# Mutations in a nanobody against a PPM-type phosphatase

The target was a PPM-type phosphatase domain-containing protein from unclassified Candidatus Epulonipiscium.

Target sequence: MILVSYGKVDIGLIRKTNQDNIFICDTNIGALSNLYIVADGMGGLANGDRASQTAISEFVKYIKDLEDVVLTTPEQIINFLRRGVNHTNYILYKKSKELFGIDGMGTTFTAATIIGNYIYISHVGDSRAYAINKRHIIQLTIDHSLVQEMYQNGLIALDEMSTHPMGHMITRAIGTSEITKIDNFMYELVDVDYILLCSDGVTRMLTDDELFTIITKFQNNTLEKLVDNIIYNANLNGGHDNIALIMLANLEVN

Starting nanobody (VHH), numbered sequentially along the chain: QVQLVESGGGVVQPGRSLRLSCAASGFTTPSTFIGWYRQAPGKQRELVAYINIEAGEIRYADSVKGRFTISRDNSKNTMYLQMNSLKPEDTAVYYCARNTKSPRPYLYWGQGTQVTVSS

All structures and effects reported here were predicted by a structural model and have not been verified by measurement.

Mutant 1. The predicted change in binding for N99I+R104Y+P105S+Y106N, all in CDR3, was a large decrease. In the starting design, binder R104 formed salt bridges with target D40, D126 and D200, while binder Y106 lay against target M42, I170, R172, A173 and T176. The mutant could not be placed reliably. Losing the charge and that ring plausibly contributed, and the starting design remained the running best.

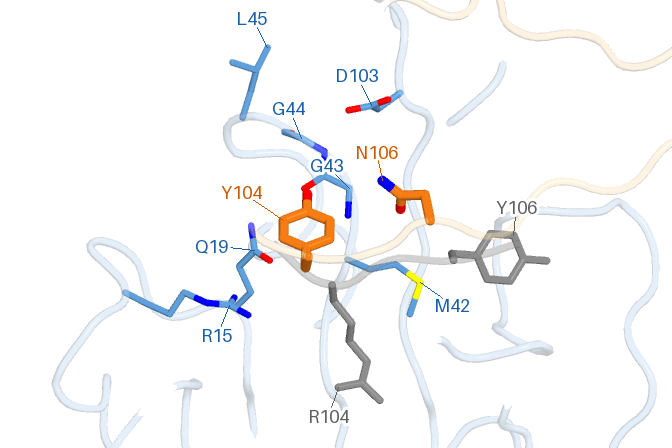
R104Y and Y106N laid onto the earlier pose near target R15, M42 and D103, with old side chains gray, new ones orange and target residues blue. These views use one predicted model apiece and draw its polar contacts as dashes; the text goes by what most predictions agree on, which may be fewer bonds.

Mutant 2. Against the target, the Y106F form was predicted to perform worse than the running best and was dropped. Removing this CDR3 hydroxyl eliminated a hydrogen bond to target T176. The ring still met target M42, I170 and T176 but left R172 and A173, and binder L107 lost its backbone hydrogen bond with target I170.

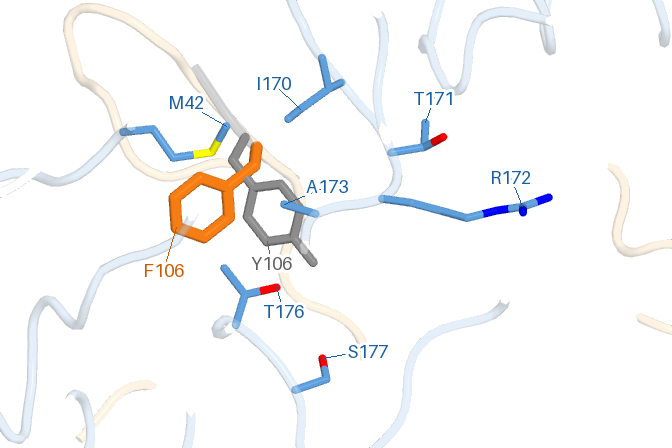
Y106F beside target M42, I170, R172, A173 and T176.

Mutant 3. The N99W variant's modelled engagement with the target faded sharply, so N99 was retained. This small CDR3 residue had rested against target M169. No dependable binding geometry emerged with tryptophan, whose double ring may have been too bulky for the site.

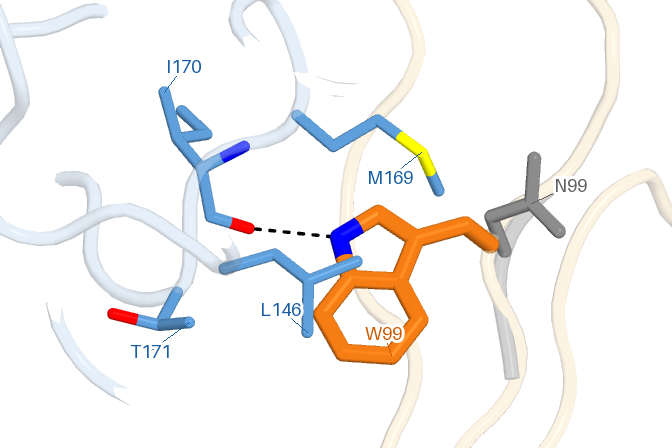
N99W near target L146, M169, I170 and T171.

Mutant 4. With L107W, predicted binding went down steeply, and the mutation was discarded. In CDR3, leucine had touched target M169 and made a backbone hydrogen bond with target I170. The mutant's placement was uncertain, but a large indole could have pushed the two backbones apart.

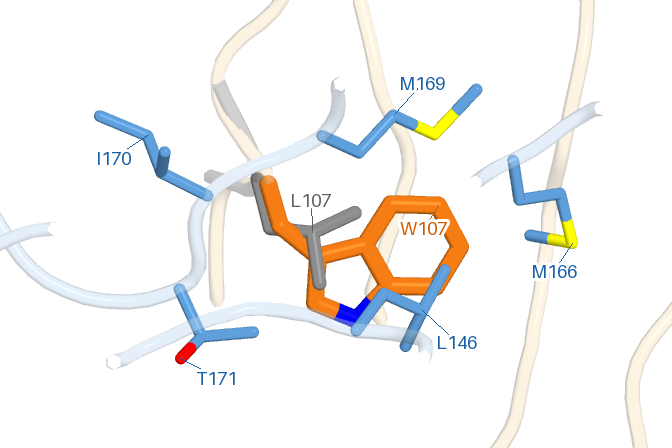
L107W near target L146, M166, M169 and I170.

Mutant 5. For R59Y+R104N+P105L+Y108S, the computed change in binding was a large decrease, and the running best stood. Binder R59, in CDR2, had formed a salt bridge with target E160 and a hydrogen bond to the backbone of target L155. Removing both R59 and R104 offered a likely explanation, although the mutant had no reliable pose and the effects could not be separated.

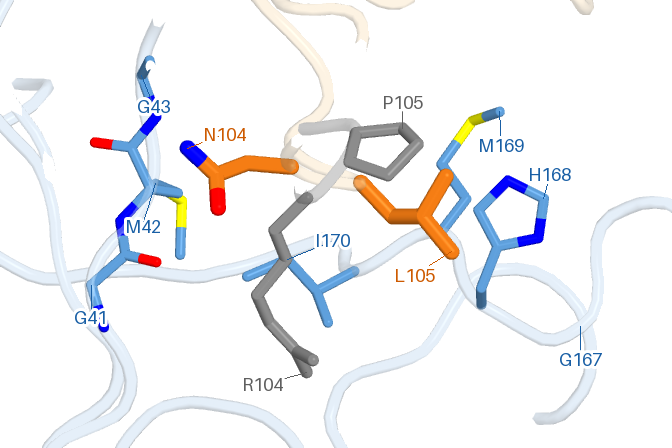
R104N and P105L laid onto the earlier pose near target M42, H168, M169 and I170.

Mutant 6. The F33L+K101R+S102E+P103G form performed far worse than the running best in the prediction and was set aside. Binder F33, in CDR1, had covered target L146, M150, M166 and M169, and the backbone of binder P103 had hydrogen-bonded to target R15. No trustworthy complex resulted. Glycine may have loosened CDR3, or glutamate may have been repelled by nearby target aspartates.

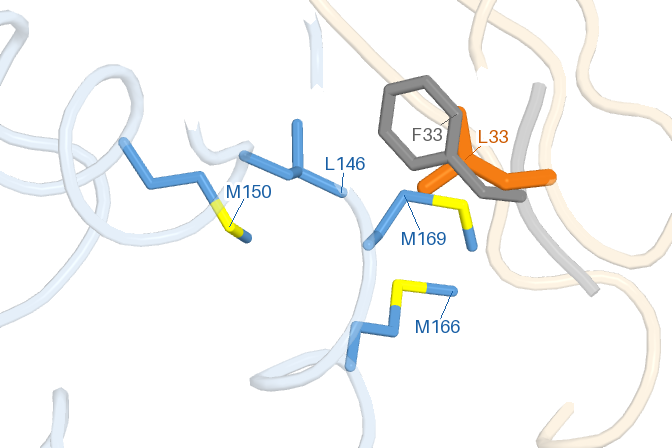
F33L among target L146, M150, M166 and M169.

Mutant 7. The I34T+P103L+P105I+Y106F variant's predicted engagement intensified, and it became the running best. Binder T34, L103 and F106 made no persistent target contact, I105 only grazed target M169 and I170, and binder L107 lost its hold on both. Elsewhere, binder Y50 gained a hydrogen bond to target H164, and binder A61 met target L155. These contacts did not clearly explain the gain. Y106F, unfavorable alone, was tolerated in this combination.

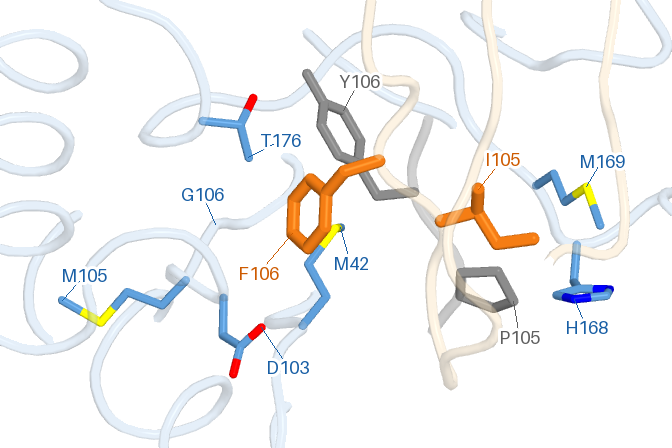
Y106F and P105I near target M42, H168, M169 and T176.

Mutant 8. With F33I, predicted binding went up, and the mutation was carried forward. The smaller, branched CDR1 side chain kept target M166 but gave up L146 and M150. Binder E57 replaced Y50 as the hydrogen-bond partner of target H164, while binder R59 and L103 reached target M150 and M42, respectively. The benefit may therefore have come from the surrounding interface resettling.

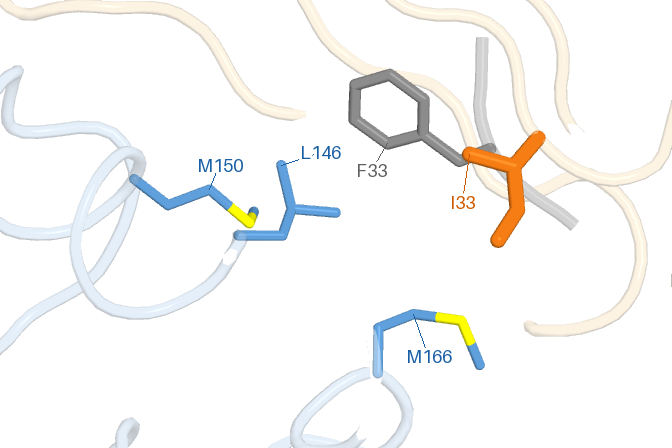
F33I beside target L146, M150 and M166.

Mutant 9. The expected change in binding for I33L+Y50K+L103I+I105L was a large decrease, and none was kept. Binder Y50 had lain against target L146 and M150, a nonpolar surface probably ill suited to lysine. The other mutations altered the branching of side chains that touched the target. Without a credible pose, no single cause could be assigned.

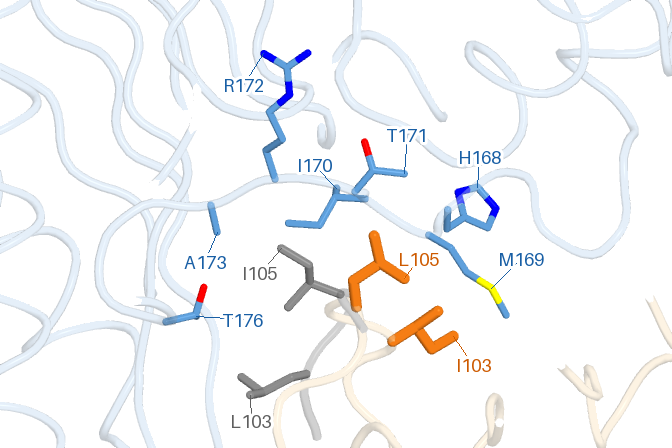
I105L and L103I near target H168, I170, R172 and T176.

Mutant 10. Against the target, the I105P form was modelled as far worse than the running best and was rejected. Isoleucine had by now settled against target M42, I170, T171 and R172, and restoring proline left the pose unresolved. Proline had fitted the starting loop, so its restricted backbone and shorter reach presumably suited the altered CDR3 less well.

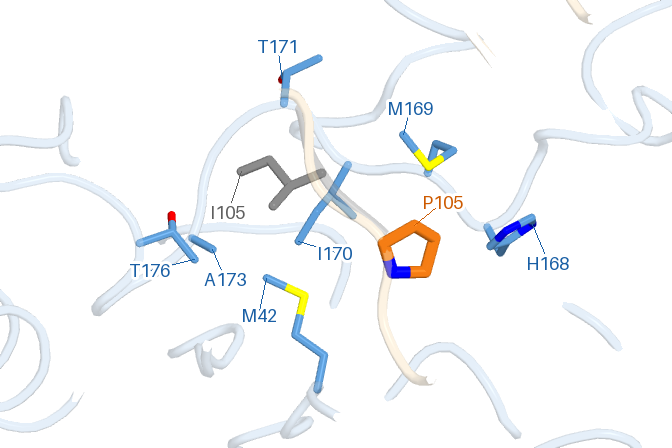
I105P laid onto the earlier pose near target M42, I170, T171 and T176.

Mutant 11. The K101R variant's predicted engagement remained about steady, and K101 stayed. Neither residue made a lasting target contact from this CDR3 position, consistent with a neutral exchange of one positive side chain for another.

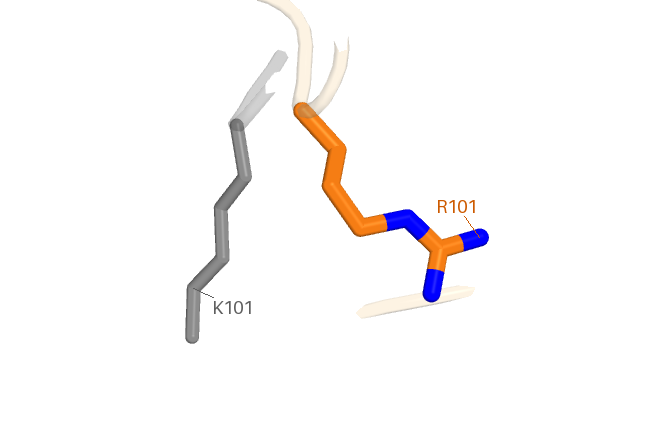
K101R, with no target residue close enough to be drawn.

Mutant 12. With E57T, computed binding went down sharply, leaving the running best unchanged. The CDR2 glutamate had hydrogen-bonded to target H164, whereas the shorter threonine found no stable partner. Nearby binder R59 also lost its contacts with target M150 and L155, suggesting that E57 helped to position this stretch of CDR2.

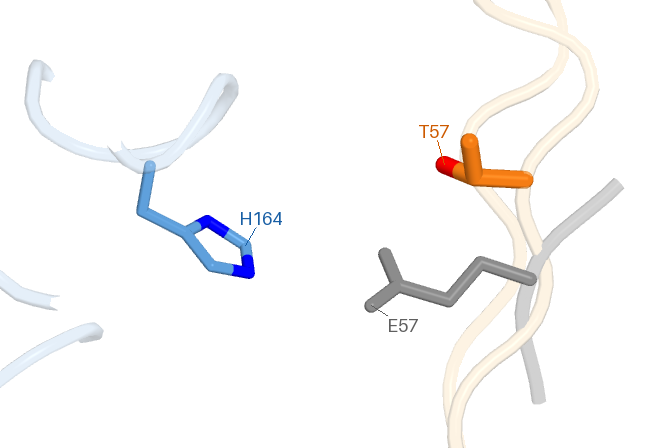
E57T beside target H164.

Mutant 13. For Y50F+S102R+R104T+F106M, the predicted change in binding was a decrease, and the set was dropped. Binder F50 preserved the packing on target L146 and M150, binder R102 formed a salt bridge with target D103, and binder M106 added a backbone hydrogen bond with target I170. These apparently failed to offset the loss of binder R104's salt bridges to target D40, D126 and D200.

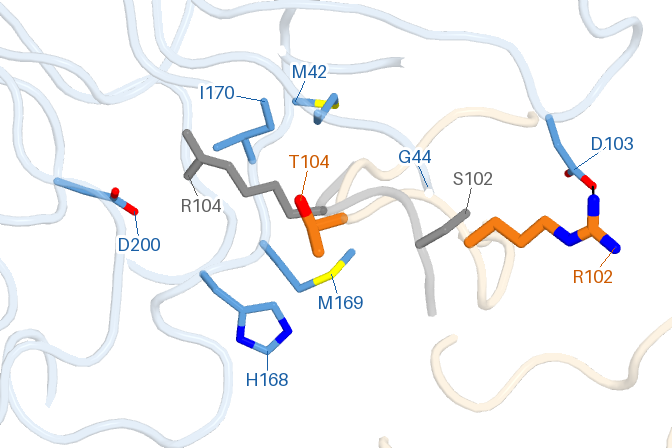
R104T and S102R near target D103, H168, I170 and D200.

Mutant 14. The E57P form was predicted to perform far worse than the running best, so glutamate stayed. Like threonine, proline lost the hydrogen bond to target H164, and binder R59 again released target M150 and the backbone of L155. The shared pattern pointed to the missing glutamate more than to proline's rigidity.

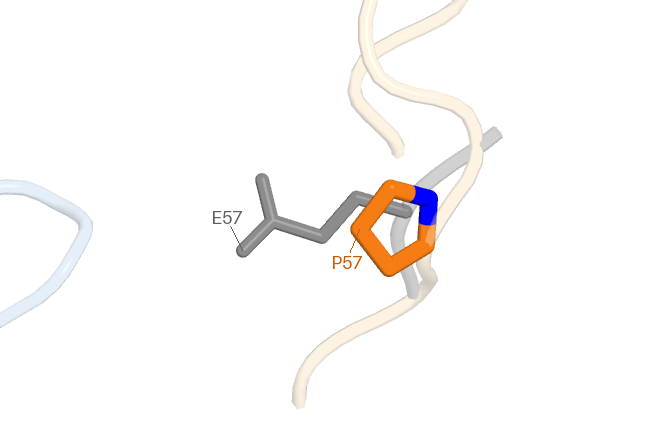
E57P with the old binder laid onto the new pose and no target residue near enough to be drawn.

Mutant 15. The L107H variant's modelled engagement strengthened, making it the running best. Leucine had only brushed target T176, whereas histidine sat against it. Binder Y50 also gained contact with target H164, and binder N99 with target M169. A compact polar ring may have suited the threonine's surroundings better than leucine did.

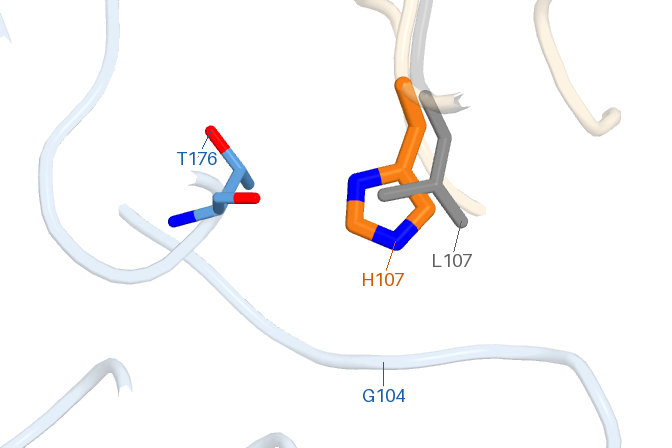
L107H near target G104 and T176.

Mutant 16. With R104I, predicted binding went down, and arginine was retained. Isoleucine kept the backbone hydrogen bond with target I170 and touched target M42 and H168. It lost the salt bridges to target D40, D126 and D200 and the hydrogen bond to the H168 backbone. This single mutation suggested that nonpolar packing could not replace arginine at the acidic cluster.

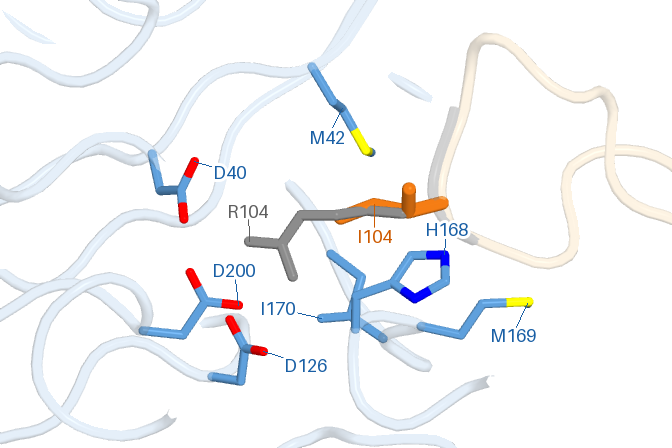
R104I among target D40, D126, H168, I170 and D200.

The best design overall was mutant 15, which carried F33I+I34T+P103L+P105I+Y106F+L107H. It was predicted to bind far better than the starting nanobody, with a confidently modelled interface.

Final sequence: QVQLVESGGGVVQPGRSLRLSCAASGFTTPSTITGWYRQAPGKQRELVAYINIEAGEIRYADSVKGRFTISRDNSKNTMYLQMNSLKPEDTAVYYCARNTKSLRIFHYWGQGTQVTVSS

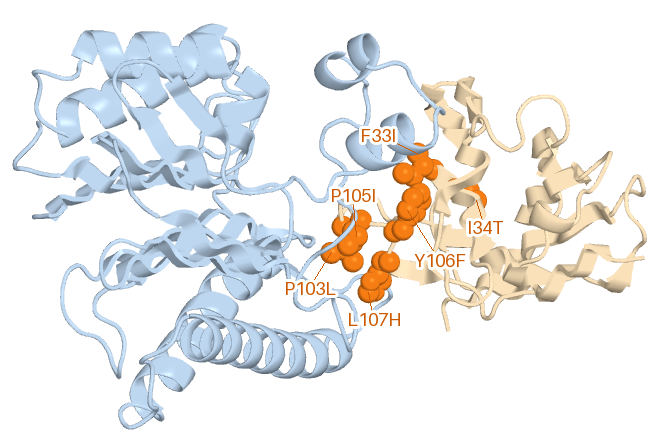
The whole final complex, with the target pale blue, the binder pale orange and side chains that differ from the start shown as orange spheres.

The predictions favored charged anchors on the binder: R104 for target D40, D126 and D200, and E57 for target H164. Every mutant that replaced either fared worse. Binder R59, never mutated alone, paired with target E160 and L155, while framework Y37 and L47 met target E149.

Around these anchors, the predictions favored moderately sized side chains: isoleucine at binder position 33 against target M166 and M169, isoleucine at 105 against target M42 and I170, and histidine at 107 against target T176. Binder L103 added nonpolar contact with target M42, although its contribution was not isolated. They disfavored tryptophan at binder positions 99 and 107 in the starting loop, removal of the Y106 hydroxyl on its own, and a return to proline at 105 once CDR3 had changed.